Biochemist: The target is the competence/damage-inducible protein CinA-like protein from Pseudomonadota: MLVTDAQLQQLATRVAAALSARAWRLVTAESLTGGQIAKVCTDIPGSSAWFDRAFVTYSPQAKQEMLGLSSELLERAGIVSEAVAAAMASAALARSQAEVSIAVTGVAGPGGGSAQTPVGTLCCAWMDRDRLAEKQPPQVETCHFNGDRDQVRRQSVQYSLARLLDILA

The starting nanobody, numbered sequentially along its chain, is: EVQLVESGGGLVKPGGSLRLSCAASGFISSSSIRFWFRQAPGKEREFVSAIDYDGGTLYADSVKGRFTISRDNAKNSLYLQMNSLRAEDTAVYYCVTRQVLGGEIYKYWGQGTLVTVSS

Computed backbone of the complex, before any changes:
């Protein structure tokens, strides 16, 4: 089933409430979603109180230049990996004025898949300044979604925000 | 060091109005995000309202349409106009400021001011 704009808007409203309850702001690092997490968040009026910025690092070079990820990491772990998602989340947090980050990388399709990372793969990471202060690593997950390019991207936005709510609870 | 002091709390009948003020000593950046939170007896502290550096506002659903947040950066002051007060609004109200100085995030909380809504 297609994730609807209304469902994403309702989810972003819940995220706004959860972040506001902590006086926290969110930063995102997006690859496959192309900025859609940021768009969904900033559709909410008043979002500047809880949304800081987004890094749309769509290319491997953008990940290096905007977030400082090393070419060694990208080559060793692959662009779609939990290691790269974790590095994106940590770097975005460090380059922002936010308390929590979401990072997403994956294969939206229709092409670009492999046996290890088929079309529909999402690698997602969450990091926050409390975990950073306690020297804990980012939280990472790998998901596999069905559907076309739009459906994979929408499910990635939905999943990343829904899991953020669980983490903030 | 930044210190926030709330004032304007008190006893008010349902349907009445109060205006809370928050005075700040020390430096408050014009780019800061400022908040009101509240804590009712026996309950967890909850978000009431926020105002950003551009004047954008956010309100908890329970107070939307009845409360208005505002700020005066020249006076380092934050305000909450509370209209159509209800018994459920009884709480200690806290002024909160979040700012970034030298790349570091600072959050300051006031001591709180009590608002009691009772017949």
């Amino acid at each position: 089933m297609l994730v609807t704009d209304a469902q994403l808007q309702q989810l972003a409203t819940r995220v706004a409430a959860a972040l506001s309850a902590r006086a926290w702001r969110l930063v995102t690092a997006e690859s496959l979603t192309g900025g859609q997490i940021a768009k969904v968040c900033t559709d909410i009026p008043g979002s500047s109180a809880w949304f800081d910025r987004a890094f749309v690092t769509y290319s491997p070079q953008a990940k290096q230049e905007m977030l400082g990820l090393s070419s060694e990491l990208l080559e060793r772990a692959g662009i779609v990996s939990e290691a790269v998602a974790a590095a994106m989340a940590s770097a975005a947090l460090a380059r922002s004025q936010a308390e929590v980050s979401i990072a997403v990388t994956g294969v939206a399709g229709p092409g670009g898949g492999s046996a290890q990372t088929p079309v529909g793969t999402l690698c997602c990471a969450w990091m926050d300044r409390d975990r950073l202060a306690e020297k804990q690593p980012p939280q990472v997950e790998t998901c596999h979604f069905n559907g076309d390019r739009d459906q994979v991207r929408r499910q990635s936005v939905q999943y990343s925000l829904a899991r953020l709510l669980d983490i903030l609870a | 060091e930044v210190q926030l002091v709330e004032s304007g709390g008190g006893l008010v009948k349902p349907g009445g109005s109060l205006r809370l003020s928050c005075a700040a000593s020390g430096f408050i950046s014009s780019s800061s995000i400022r908040f009101w939170f509240r804590q009712a007896p026996g309950k967890e502290r909850e978000f009431v309202s926020a105002i950003d550096y551009d004047g954008g506002t956010l309100y908890a659903d329970s107070v939307k349409g009845r409360f208005t947040i505002s700020r005066d950066n020249a006076k380092n002051s934050l305000y909450l106009q509370m209209n159509s007060l209800r018994a459920e609004d009884t709480a200690v109200y806290y002024c909160v400021t979040r700012q970034v100085l030298g790349g570091e995030i600072y959050k300051y909380w006031g001591q709180g001011t009590l608002v009691t809504v009772s017949s």

Structural biologist: The structures and all effects on binding discussed here are computed predictions, with no laboratory measurement behind them.

Biochemist: What does F35W do in the binder's CDR1?

Structural biologist: Predicted affinity is far lower than for the starting sequence, which remains our working design. Phe35 rests against the target's Ala23, whereas the tryptophan mutant cannot be placed reliably on the target. The double ring may be too bulky for that spot.

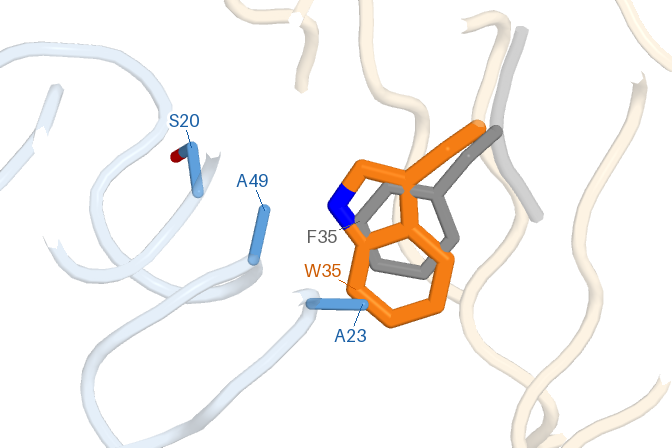
The F35W substitution, with the old side chain gray, the new one orange, and target residues Ser20, Ala23 and Ala49 blue. These views use one predicted model apiece and draw its polar contacts as dashes; the discussion ignores those that don't recur across predictions.

Biochemist: And I33R, in the same loop?

Structural biologist: It scores far below the working design. Ile33 makes a nonpolar contact with the target's helical Ala49, and with arginine no dependable binding arrangement emerges. An alanine methyl offers nothing to a charge, and the target's nearby Arg25 could repel it.

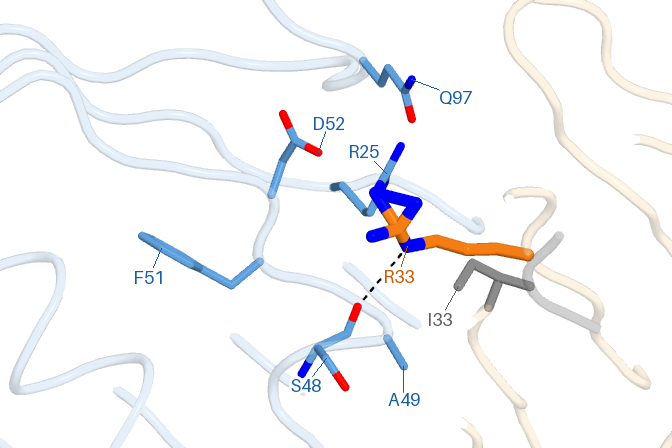
I33R among target residues including Arg25, Ser48, Ala49 and Gln97.

Biochemist: How does V100L fare in CDR3?

Structural biologist: Its predicted affinity is much lower. Val100 lies against Gln97 in a target loop, but the leucine mutant's position is uncertain. Both side chains are hydrophobic, so I suspect that valine's shorter, beta-branched shape matters.

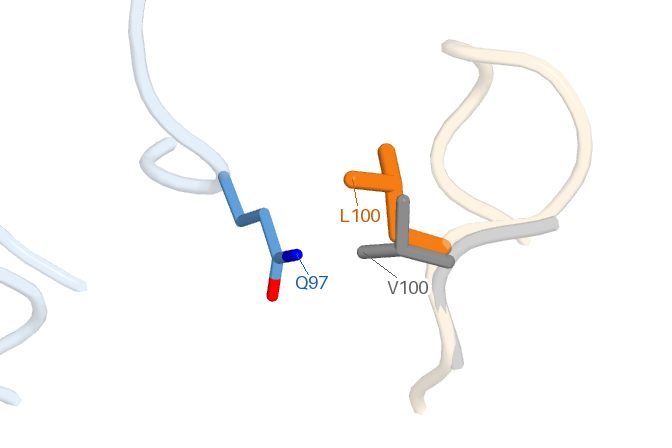
V100L beside the target's Gln97.

Biochemist: What about I105A, further along CDR3?

Structural biologist: That mutant falls far below the working design. Ile105 nestles against the target's Glu99 and Arg129, and alanine leaves no convincing complex. Those charged residues have hydrocarbon stems that isoleucine can cover, and a lone methyl probably cannot reach them.

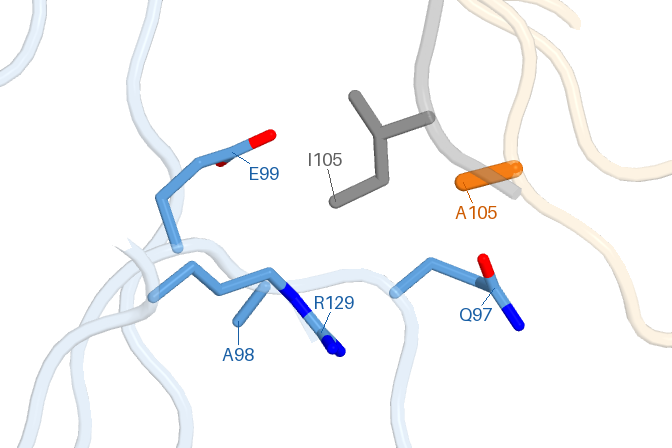
I105A with target residues Gln97, Ala98, Glu99 and Arg129.

Biochemist: What happens with R98V, also in CDR3?

Structural biologist: Predicted affinity is far lower. Arg98 forms a salt bridge with the target's Glu99, hydrogen-bonds to its Gln97 backbone and leans on its Arg25 despite their shared charge. Valine's side chain can make neither polar interaction, which may be why the mutant has no well-defined placement.

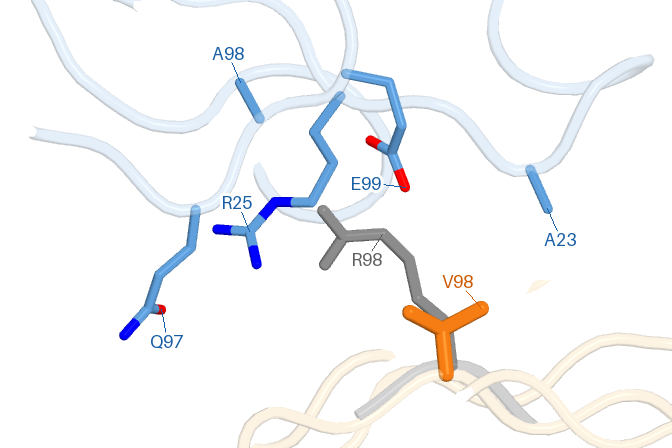
R98V laid onto the earlier design's pose, near target residues Arg25, Gln97 and Glu99.

Biochemist: And a polar residue at position 100, V100N?

Structural biologist: It scores far below the working design. Valine's contact with the target's Gln97 gives way to an unresolved interface, even though two amides could in principle hydrogen-bond. Taken with leucine, this suggests a preference for something both compact and nonpolar.

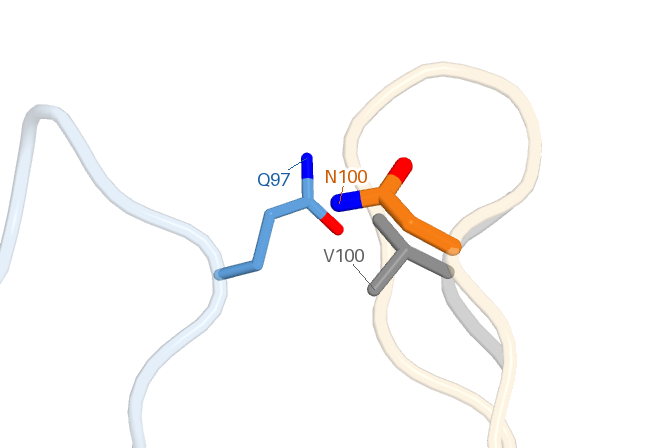
V100N next to the target's Gln97.

Biochemist: What comes of pairing F35M in CDR1 with Y53L in CDR2?

Structural biologist: Together they give much lower predicted affinity. Beforehand, Phe35 meets the target's Ala23, while Tyr53 only grazes its Arg25 and Ser48. Afterwards, the complex is too uncertain to read. Two aromatic rings disappear at once, so I cannot assign the loss to either.

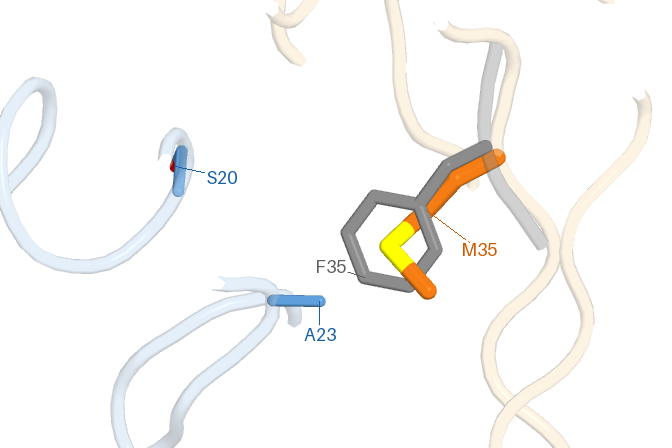
F35M with target residues Ser20 and Ala23.

Biochemist: How about L58T in CDR2?

Structural biologist: It scores below the working design, though the drop is less severe. Leu58 just brushes the target's Ser20, Pro45 and Trp50, yet the threonine mutant lacks a trustworthy fit. Such light contacts do not really explain the result.

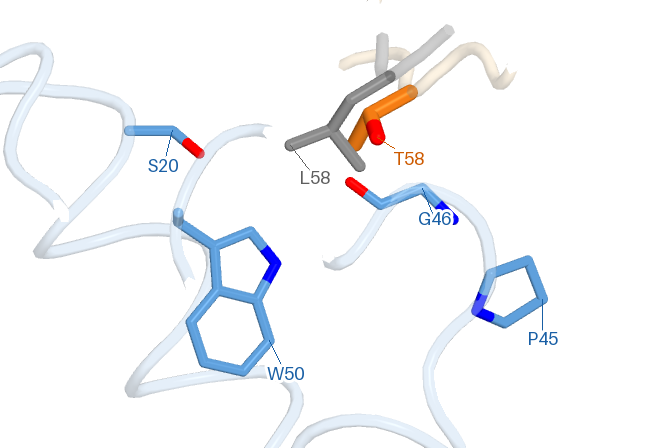
L58T near target residues Ser20, Pro45, Gly46 and Trp50.

Biochemist: What does F35Y do?

Structural biologist: Predicted affinity is higher, and this mutant becomes the working design. Tyr35 sits against the target's Ala23 just as phenylalanine does. Since the tryptophan and methionine mutants both score lower, a single aromatic ring seems to suit the site. The hydroxyl shows no hydrogen bond to the target, so its advantage is unexplained.

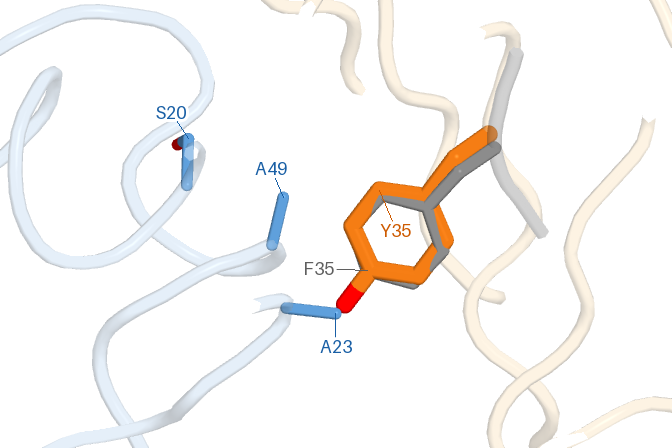
F35Y with target residues Ser20, Ala23 and Ala49.

Biochemist: With Tyr35 in place, what about the charge reversal R98E?

Structural biologist: It lands far below the new working design. Arginine's links to the target's Glu99 and Gln97 are replaced by no clear binding mode. Glutamate might complement the target's Arg25, but it would also face the negative Glu99, which is plausibly the more important partner.

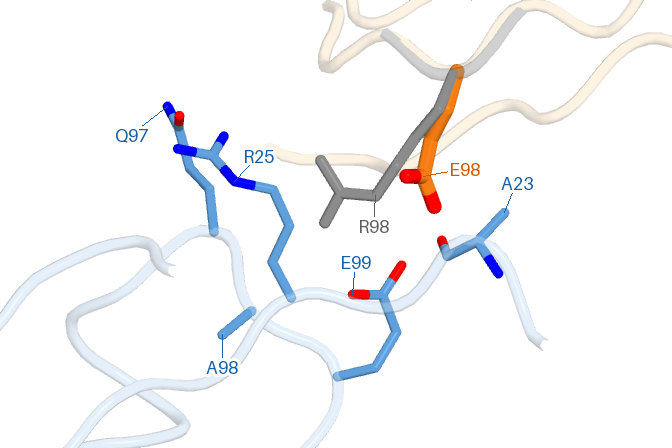
R98E laid onto the earlier design's pose, with target residues Arg25, Gln97 and Glu99.

Biochemist: And a small, neutral residue there, R98S?

Structural biologist: Predicted affinity is again far lower, and the complex is poorly defined. Serine can hydrogen-bond, but is probably too short to reach arginine's partners on the target, Gln97 and Glu99. Valine, glutamate and serine together point to a need for both length and positive charge.

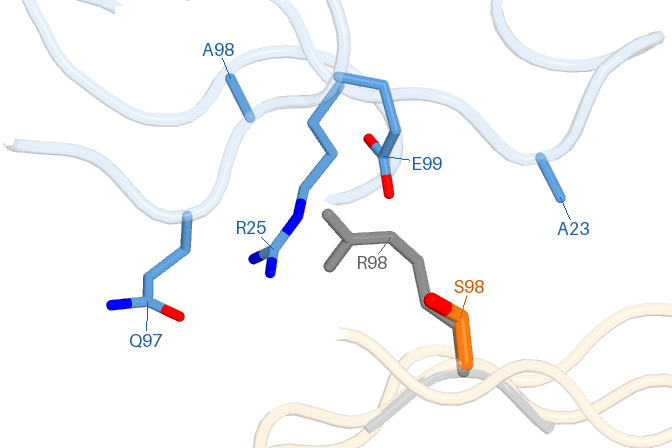
R98S among target residues including Arg25, Gln97 and Glu99.

Biochemist: What is the effect of D52R in CDR2?

Structural biologist: The mutant scores below the working design. Asp52 touches and hydrogen-bonds to the target's Ser48. Arginine keeps those interactions, adds a bond to that serine's backbone and reaches the target's Ala49. Elsewhere, binder residues Ile33, Leu58 and Lys107 gain contact with target residues Arg25, Ala49 and Ala23, respectively. However, Arg52 brings its positive charge close to Arg25, and that repulsion may outweigh the additions.

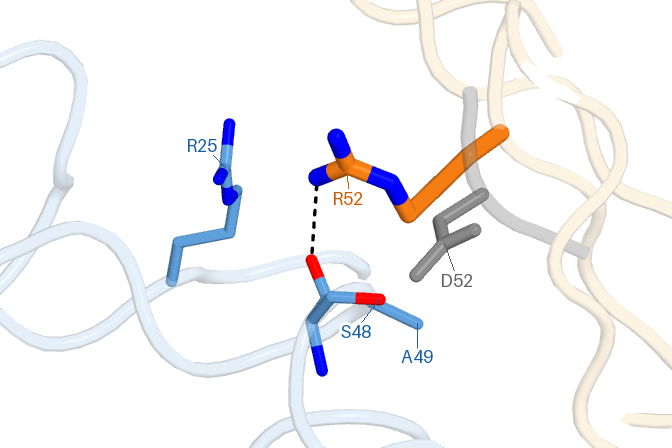
D52R with target residues Arg25, Ser48 and Ala49.

Biochemist: What if I33F is combined with the reversion Y35F?

Structural biologist: Predicted affinity is much lower. Ile33 and Tyr35 cover the target's Ala49 and Ala23, respectively, while the double mutant has no credible placement. The reversion gives up an earlier gain, but the starting design forms an interface with Phe35, so crowding by a ring at position 33 is a likely further cause.

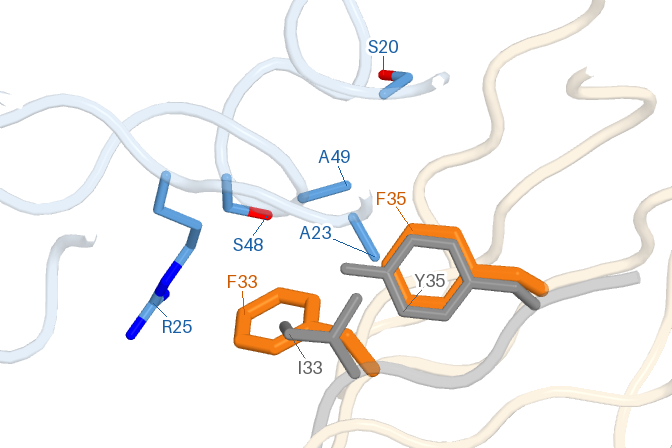
I33F and Y35F with target residues including Ala23, Arg25 and Ala49.

Biochemist: How does R34M, between those positions, turn out?

Structural biologist: It scores above the working design and is carried forward with Tyr35. Neither arginine nor methionine here contacts the target consistently. Binder Ile33 gains contact with target Arg25, and binder Phe37 and Lys107 with target Ala23, while binder Asp52 loses its close packing against Ser48 on the target. The benefit looks indirect, perhaps through a shift in how neighboring side chains are presented.

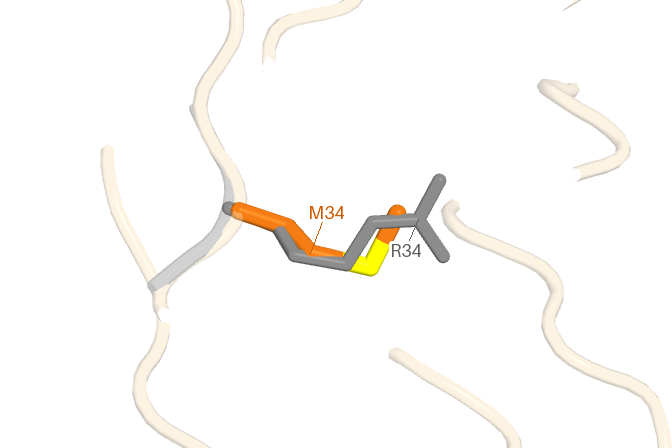
R34M, with no target residue close enough to be drawn.

Biochemist: And Q99N together with K107Y in CDR3?

Structural biologist: The pair has higher predicted affinity, so both join the working design. Position 99 has no persistent target contact before or after. Lys107 forms a salt bridge with the target's Glu99, hydrogen-bonds to its Arg22 and Ala23 backbones and rests on Ala23. Tyr107 trades all that for a hydrogen bond to Glu99. Meanwhile, binder Ser31 gains a hydrogen bond to target Gln97, and binder Arg98 gains one to the Ala23 backbone. This rearranged network may account for the gain, but neither substitution can be credited alone.

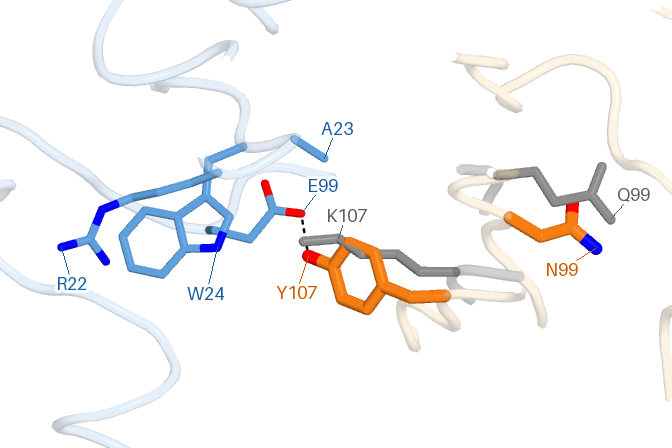
K107Y and Q99N with target residues Arg22, Ala23, Trp24 and Glu99.

Biochemist: Which design is best overall?

Structural biologist: The one carrying R34M, F35Y, Q99N and K107Y. It scores far above the start, with moderate confidence in its predicted interface: EVQLVESGGGLVKPGGSLRLSCAASGFISSSSIMYWFRQAPGKEREFVSAIDYDGGTLYADSVKGRFTISRDNAKNSLYLQMNSLRAEDTAVYYCVTRNVLGGEIYYYWGQGTLVTVSS

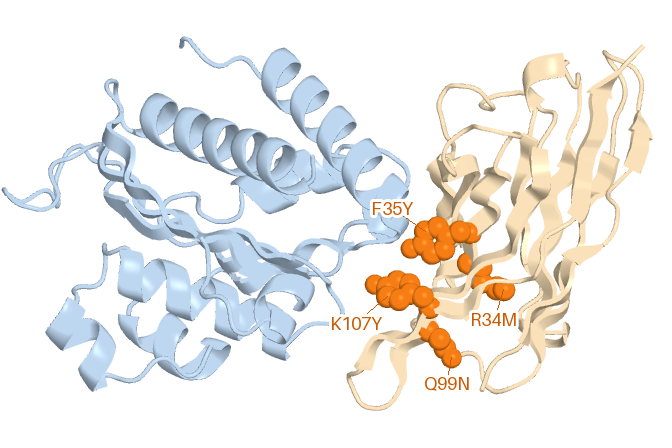
The whole final complex, with the target pale blue, the binder pale orange and side chains that differ from the start as orange spheres.

Biochemist: So what does this target want from a binder?

Structural biologist: The predictions favor closely fitting cover for its small residues: binder Ile33 on target Ala49, Tyr35 on Ala23, and the framework's Phe37 and Phe47, neither varied here, on Ala21 and Ser20.

Around the target's Gln97 and Glu99, they favor a long, positive Arg98, flanked by a compact, nonpolar Val100 and a larger hydrophobic Ile105. Binder residues Ser31, Asp52 and Tyr107 supply hydrogen bonds to target Gln97, Ser48 and Glu99, respectively. Away from direct contact, methionine is preferred to arginine at binder position 34, while Asn99 is supported only together with Tyr107.

On the binder, the predictions argue against replacing Arg98, adding arginine at 33 or 52 near the target's Arg25, putting phenylalanine at 33 or tryptophan at 35, exchanging Val100 for leucine or asparagine, and shrinking Ile105 or Leu58. Extra contacts alone do not ensure higher predicted affinity, as shape and neighboring charge appear to matter too.